The target was subunit delta of 2-oxoglutarate ferredoxin oxidoreductase from Thermoprotei: MKYLACFLRWFRMPAKRHYKVLIIGDRCKDCGICVYVCPTNVFEKSRKLMNKKGYWVVSPAHPELCVGCKLCEYMCPEFAIVVKYSPKPYSEVIMSSGS

The starting design was an 80-residue minibinder: DEEEYYREQIEKQKFVMREMIEFLKRKKGLSKEEREALKEAVKLYEELENTDDLKEQMRIMKKIHRIFEEHPEFFKKILQ

Modelled complex:
């Protein structure tokens, strides 16, 4: 799959589909890359959830805006973000436990 | 298995990172600081291409990510 094609063609495939944006909260280190790279502004930095390592966890504040490009998933240095296709609208849930 | 997952993920990260670096290399109007940061990212990416060890690839990729974290304007230039 050529994921960069999705990166270069963000408005060729209007959001006819729904996507889940999952955060593996204990991996997040609050670097902000996903906020900057997302073309539809799904993410916001947040001080509402702190993981076990002491980092604030980024919020997928506007998951309905996700177009499935996976830029956030691939640019996250901690592999903390997973974007999945969903057949129906979904509010994102931060995954706070993992090991 | 988990190693196979991370190997697949690192290959996808390499593809996206290469495209971002190549796009920025063609941009005009980068500041001196931006050009210097980009040169370092290019050097690290070349090192990444010459490395087969997964843990070392992940370490190098994190250094490249740190450059982009320190220069968020790169993302604005890519997305405009």
């Amino acid at each position: 799959m050529k994921y960069l094609a999705c990166f270069l063609r963000w408005f060729r495939m209007p959001a006819k589909r729904h996507y889940k944006v999952l955060i593996i909260g204990d991996r997040c280190k609050d670097c902000g890359i996903c906020v900057y790279v997302c073309p539809t502004n799904v993410f916001e930095k947040s001080r509402k959830l702190m993981n076990k390592k002491g980092y604030w966890v980024v919020s997928p504040a506007h998951p309905e805006l996700c177009v499935g490009c996976k830029l956030c998933e691939y640019m996250c240095p901690e592999f903390a973000i997973v974007v999945k296709y969903s057949p129906k609208p979904y509010s994102e849930v931060i995954m706070s436990s993992g090991s | 298995d988990e190693e196979e997952y991370y190997r697949e993920q690192i290959e996808k990260q390499k593809f996206v990172m290469r495209e971002m670096i190549e796009f920025l290399k063609r941009k005009k109007g980068l500041s001196k600081e931006e050009r210097e940061a980009l040169k370092e990212a290019v050097k690290l990416y070349e090192e990444l291409e010459n490395t087969d060890d997964l843990k070392e690839q992940m370490r190098i990729m994190k250094k490249i990510h740190r450059i982009f974290e320190e220069h968020p304007e790169f993302f604005k230039k890519i997305l405009q």

The site combined hydrophobic side chains with accessible backbone. Target I33, Y36 and V37 lay on one helix and Y74 and M75 on another, followed by a loop carrying C76, P77, E78 and F79. Binder helix 1 lay against target Y74, M75 and F79, helix 3 reached from that loop to target I33, and helix 4 covered target Y36 and V37. All structures and binding effects described here were computed, not measured.

The first variant carried H65Y in binder helix 3, where the histidine had touched target I33, M75 and P77 and hydrogen-bonded to the M75 backbone. The mutation was flagged for a large predicted loss of affinity. No reliable binding pose emerged, leaving no contacts to explain the result, and the starting design was kept.

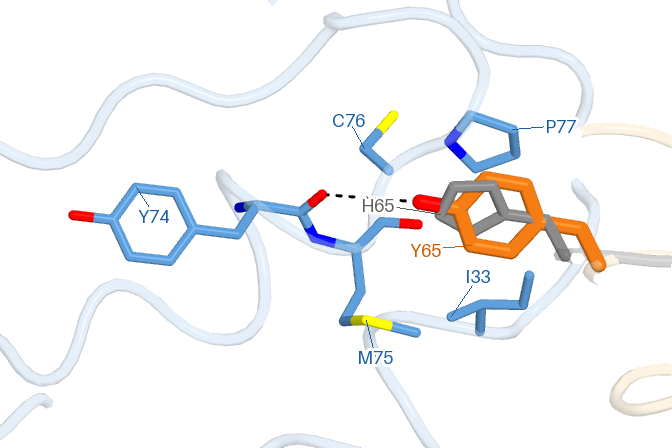
Binder mutation H65Y, with the old side chain in gray, the new one in orange and target I33, Y74, M75, C76 and P77 in blue. Throughout, dashed lines are the polar contacts of just the one model drawn; some don't hold up in repeat predictions, and the text doesn't count them.

Y6I/Q13W altered helix 1. Binder Y6 had hydrogen-bonded to target R27, binder Q13 had bonded to the backbone of target Y74 and C76, and both had touched target F79. Affinity was estimated to be far below that of the starting design. The variant could not be placed with confidence and was dropped. Lost hydrogen bonds or the bulk of tryptophan may have been responsible, but neither mutation was tested alone.

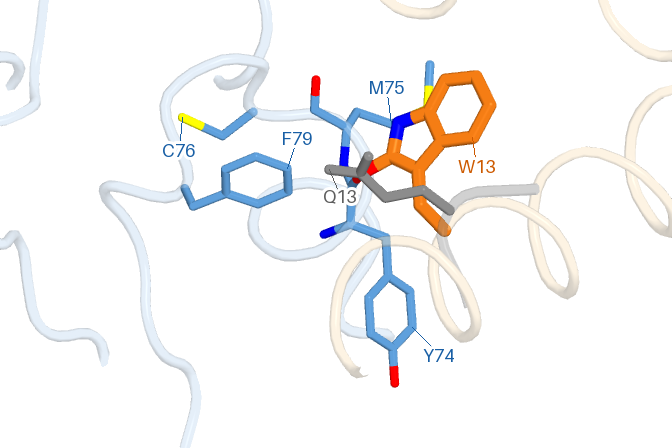
Binder Q13W with target Y74, M75, C76 and F79.

K62M replaced a helix 3 lysine that had rested on target P77 and formed a salt bridge with target E78. Incorporating it was predicted to reduce affinity sharply. No dependable pose was found, perhaps because neutral methionine cannot pair with the glutamate's charge. The lysine stayed.

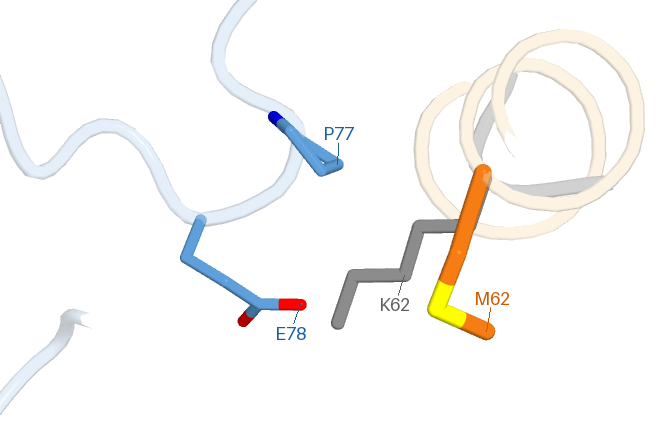
The K62M variant laid onto the earlier design's pose, with target P77 and E78.

Q13R changed the helix 1 glutamine that had lain against target Y74 and F79 and bonded to the Y74 and C76 backbone. The prediction flagged a gain in affinity. Arginine kept the aromatic packing and bonded to the backbone of target E73 and C76, although binder M17 lost contact with target M75. Its long, positively charged side chain probably suited the carbonyls near the end of the target helix. This variant became the best design so far.

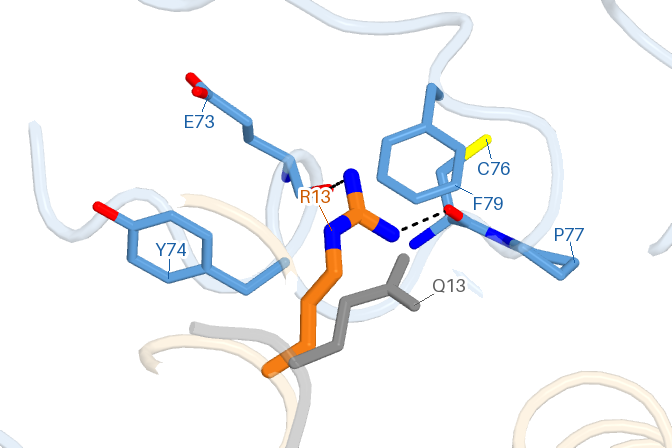
Binder Q13R with target E73, Y74, C76, P77 and F79.

D1S/L44I changed the binder's N-terminal residue and a position in helix 2, neither of which had been in steady contact with the target. Estimated affinity was higher than that of the best design so far. The new residues made no lasting contact either, so the interface did not explain the gain, and neither mutation could be credited alone. Both were carried forward with Q13R.

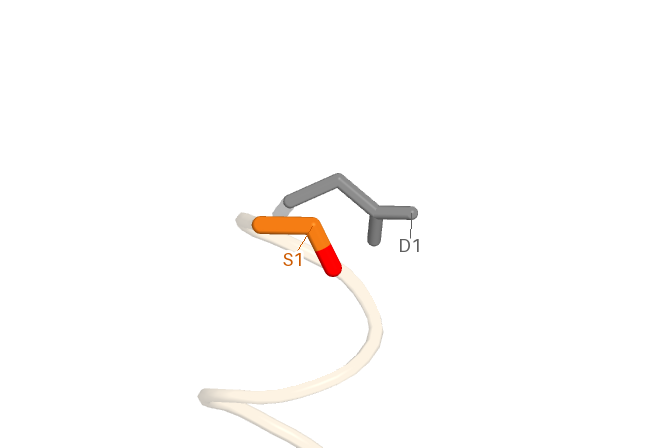
Binder D1S, with no target residue near enough to be drawn.

I10R replaced a helix 1 isoleucine that had only grazed target F79. The mutation was predicted to weaken binding greatly. Arginine settled against F79, but the pose shifted. New contacts formed, including binder M61 with target P77, while binder R13 lost its bond to the target E73 backbone and binder V16 left target M75. The rearrangement apparently cost more than it supplied, and I10 was retained.

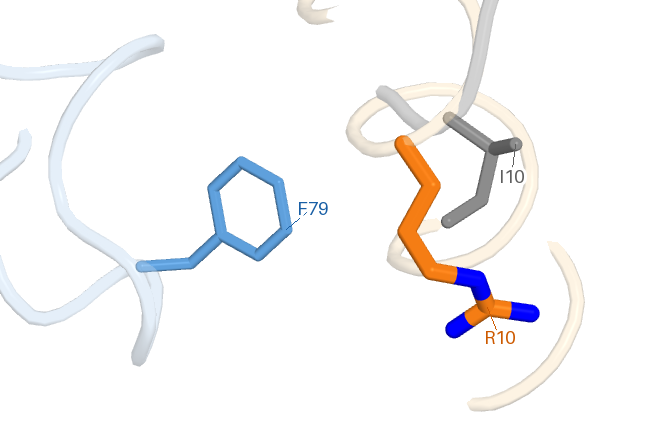
Binder I10R beside target F79.

K12I/P72W changed a helix 1 lysine that had touched target Y74 and a helix 4 proline that had touched target Y36. The pair was flagged for a large computed loss of affinity. Both new residues kept those partners, and I12 also reached target F11, but binder V16 lost target Y74 and M75, and binder H65 lost target I33. Gains at the edge may have come at the expense of central packing. Neither mutation was kept.

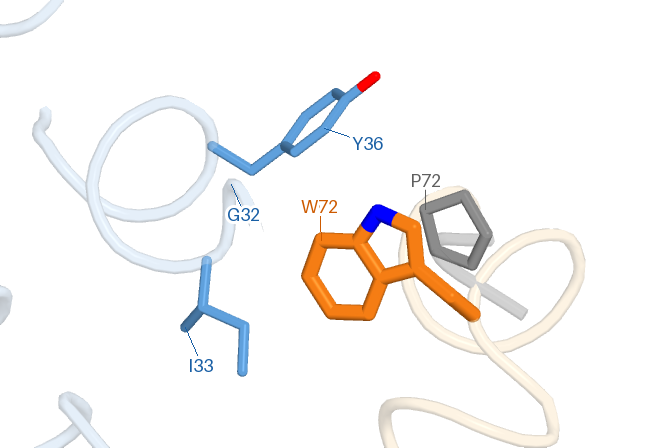
Binder P72W with target G32, I33 and Y36.

F75H replaced the helix 4 phenylalanine that had sat against target Y36, V37 and M75. Affinity was estimated to fall far short of the best design so far. Histidine still touched Y36 and V37 but no longer M75, and binder H65 lost target I33. A smaller, more polar ring probably matched this hydrophobic patch poorly, and the variant was set aside.

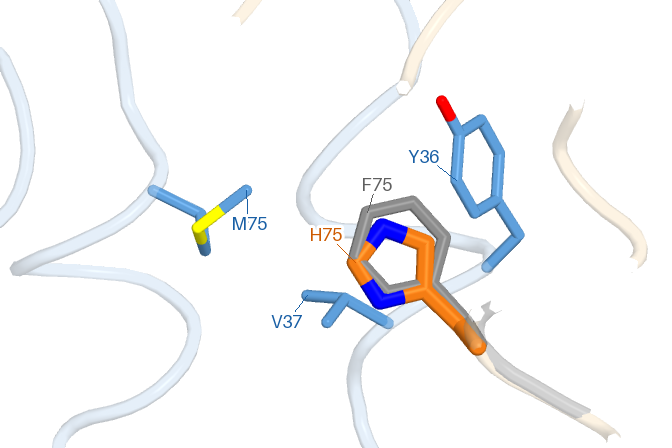
Binder F75H with target Y36, V37 and M75, the old binder laid onto the new pose.

E69N altered a helix 3 glutamate that had contacted target C31 and I33. Incorporating it was expected to reduce affinity. Asparagine touched only I33, suggesting that the longer side chain was needed to reach C31, although charge may also have mattered. The glutamate remained.

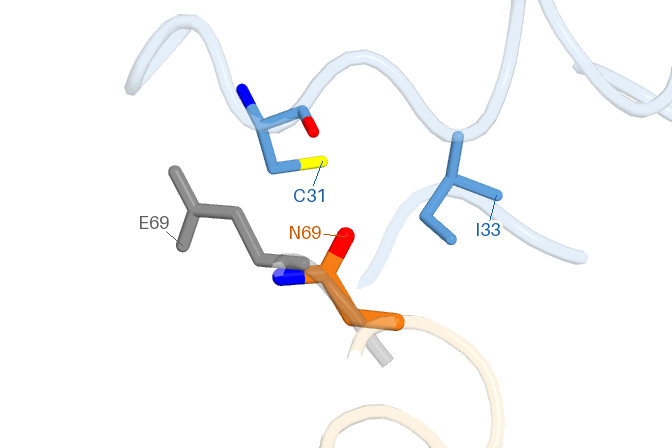
Binder E69N with target C31 and I33.

M20V/F75I changed residues in helices 1 and 4 that had both touched target M75, with the phenylalanine also meeting target Y36 and V37. The prediction flagged a steep drop in affinity. Valine made no steady target contact, while isoleucine reached target I33, Y36 and V37 but not M75. Binder L79 also lost target P39. Reduced coverage of the target methionine was a plausible cause, and the pair was discarded.

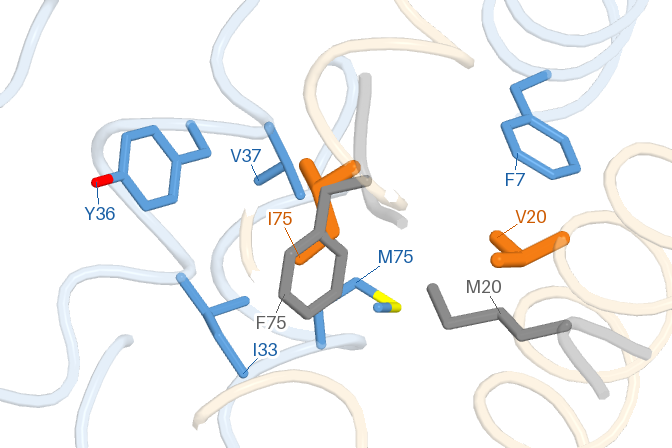
Binder M20V/F75I with target F7, I33, Y36, V37 and M75.

F68L/F75Y replaced a helix 3 phenylalanine that had rested on target M75, along with the helix 4 ring beside target Y36, V37 and M75. Estimated affinity was much lower than that of the best design so far. Tyrosine kept those contacts and added target I33, but leucine only brushed M75, and binder H65 and L79 lost target I33 and P39, respectively. Either the smaller leucine or the added hydroxyl could have been at fault. Both phenylalanines stayed.

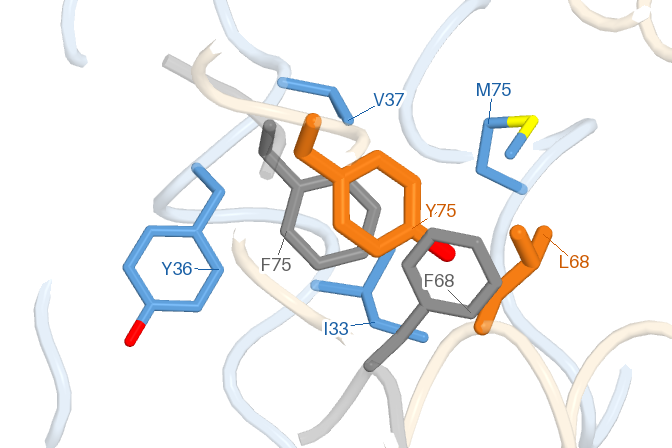
Binder F68L/F75Y with target I33, Y36, V37 and M75.

V16R replaced the helix 1 valine that had nestled against target Y74 and M75. The change was predicted to reduce affinity severely. No trustworthy pose remained, possibly because a long, charged side chain could not fit where a small hydrophobic one had been. Valine was kept.

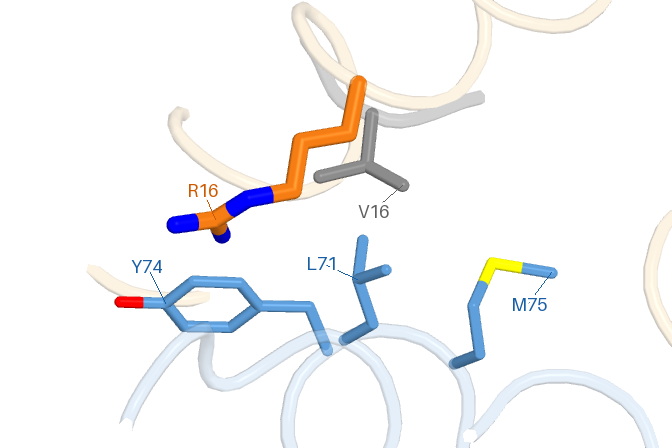
The V16R variant laid onto the earlier design's pose, with target L71, Y74 and M75.

H65Y was then made in the design carrying D1S/Q13R/L44I, where the histidine had still touched target I33, M75 and P77 and bonded to the M75 backbone. It was flagged for a predicted gain in affinity. Tyrosine lay against M75 and P77 and bonded to the backbone of target Y74, while binder F15 gained contact with target F7. The same mutation had fared very badly in the starting design, so its effect depended on the intervening changes. Binder R13, which engaged the same stretch of backbone, was a plausible but unproven partner. This variant became the best design so far.

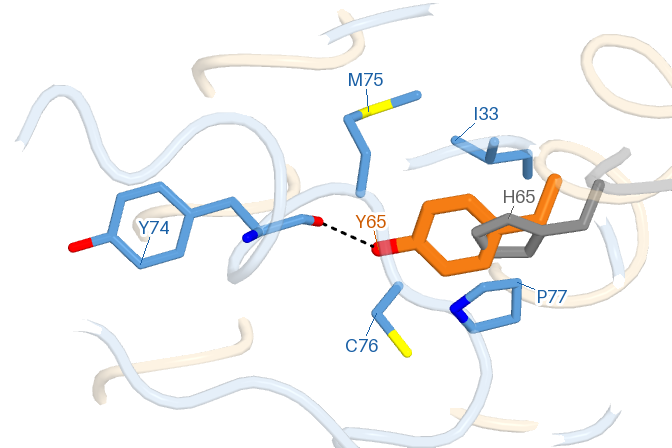
Binder H65Y with target I33, Y74, M75, C76 and P77.

Y65Q replaced that tyrosine, which had bonded to the target Y74 backbone and touched target M75 and P77. Affinity was estimated to be close to that of the best design so far. Glutamine reproduced these interactions, and binder M17 and K62 picked up target M75 and P77, respectively. An aromatic ring thus seemed dispensable when the backbone bond and packing were preserved. With no clear gain, tyrosine was retained.

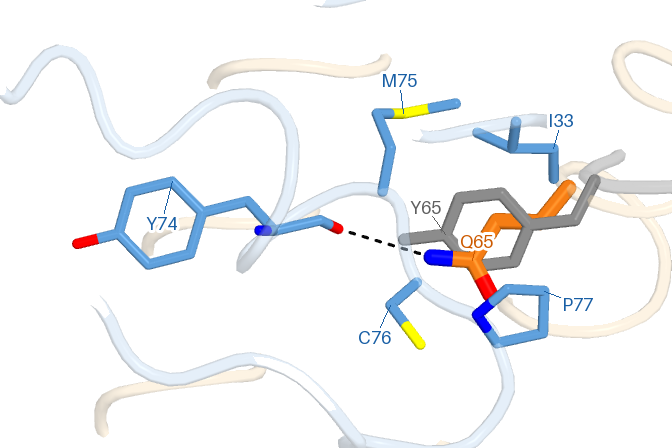
Binder Y65Q with target I33, Y74, M75, C76 and P77.

F75W changed the helix 4 phenylalanine, which by then contacted target I33, Y36, V37 and M75. Incorporating tryptophan was predicted to lower affinity greatly. It touched the same residues, but binder F15 and F23 lost target F7 and Y3, respectively. The larger ring may have displaced helix 1 from these outlying contacts, and it was not adopted.

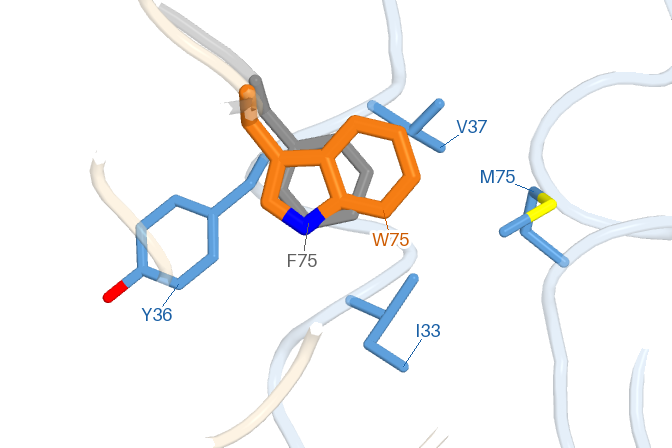
Binder F75W with target I33, Y36, V37 and M75.

Y65W exchanged the helix 3 tyrosine that had lain on target M75 and P77 and bonded to the target Y74 backbone. The mutation was flagged for a large modelled loss of affinity. Tryptophan kept the packing but lacked the hydrogen bond, and binder F68 lost target M75. The bulkier ring probably could not direct its donor toward the backbone as tyrosine and glutamine had, so Y65 stayed.

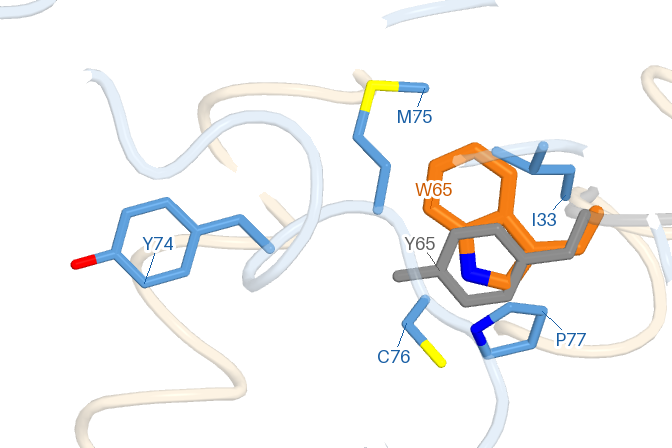
Binder Y65W with target I33, Y74, M75, C76 and P77.

The best design overall carried D1S/Q13R/L44I/H65Y, had a confidently modelled interface and was predicted to bind far better than the start: SEEEYYREQIEKRKFVMREMIEFLKRKKGLSKEEREALKEAVKIYEELENTDDLKEQMRIMKKIYRIFEEHPEFFKKILQ

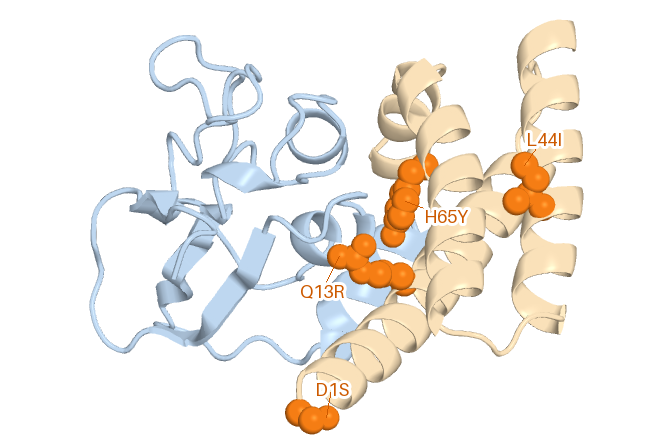
The final complex, with the target in pale blue, the binder in pale orange and the side chains that differ from the start as orange spheres.

The predictions favored a binder that hydrogen-bonded to the target backbone from E73 to C76 and surrounded target M75 with hydrophobic side chains. Arginine served best among the residues tried at binder position 13. Tyrosine and glutamine served about equally at position 65, though tyrosine helped only once D1S/Q13R/L44I was present. The favored hydrophobic set was binder V16, M20, F68 and F75, with the clearest evidence at position 75, where both histidine and tryptophan fell far short of phenylalanine. Binder M20 and F68 were changed only in pairs, so their individual importance was less certain. At the edges, the predictions preferred binder K62 opposite target E78 and binder E69 against target C31 and I33.

The changes to avoid, by the same predictions, were arginine at binder positions 10 and 16, removal of the salt bridge, and substitutions that uncovered target M75. Every variant that introduced tryptophan fared much worse, and new peripheral contacts did not appear to make up for disturbed packing or lost backbone bonds at the center of the site.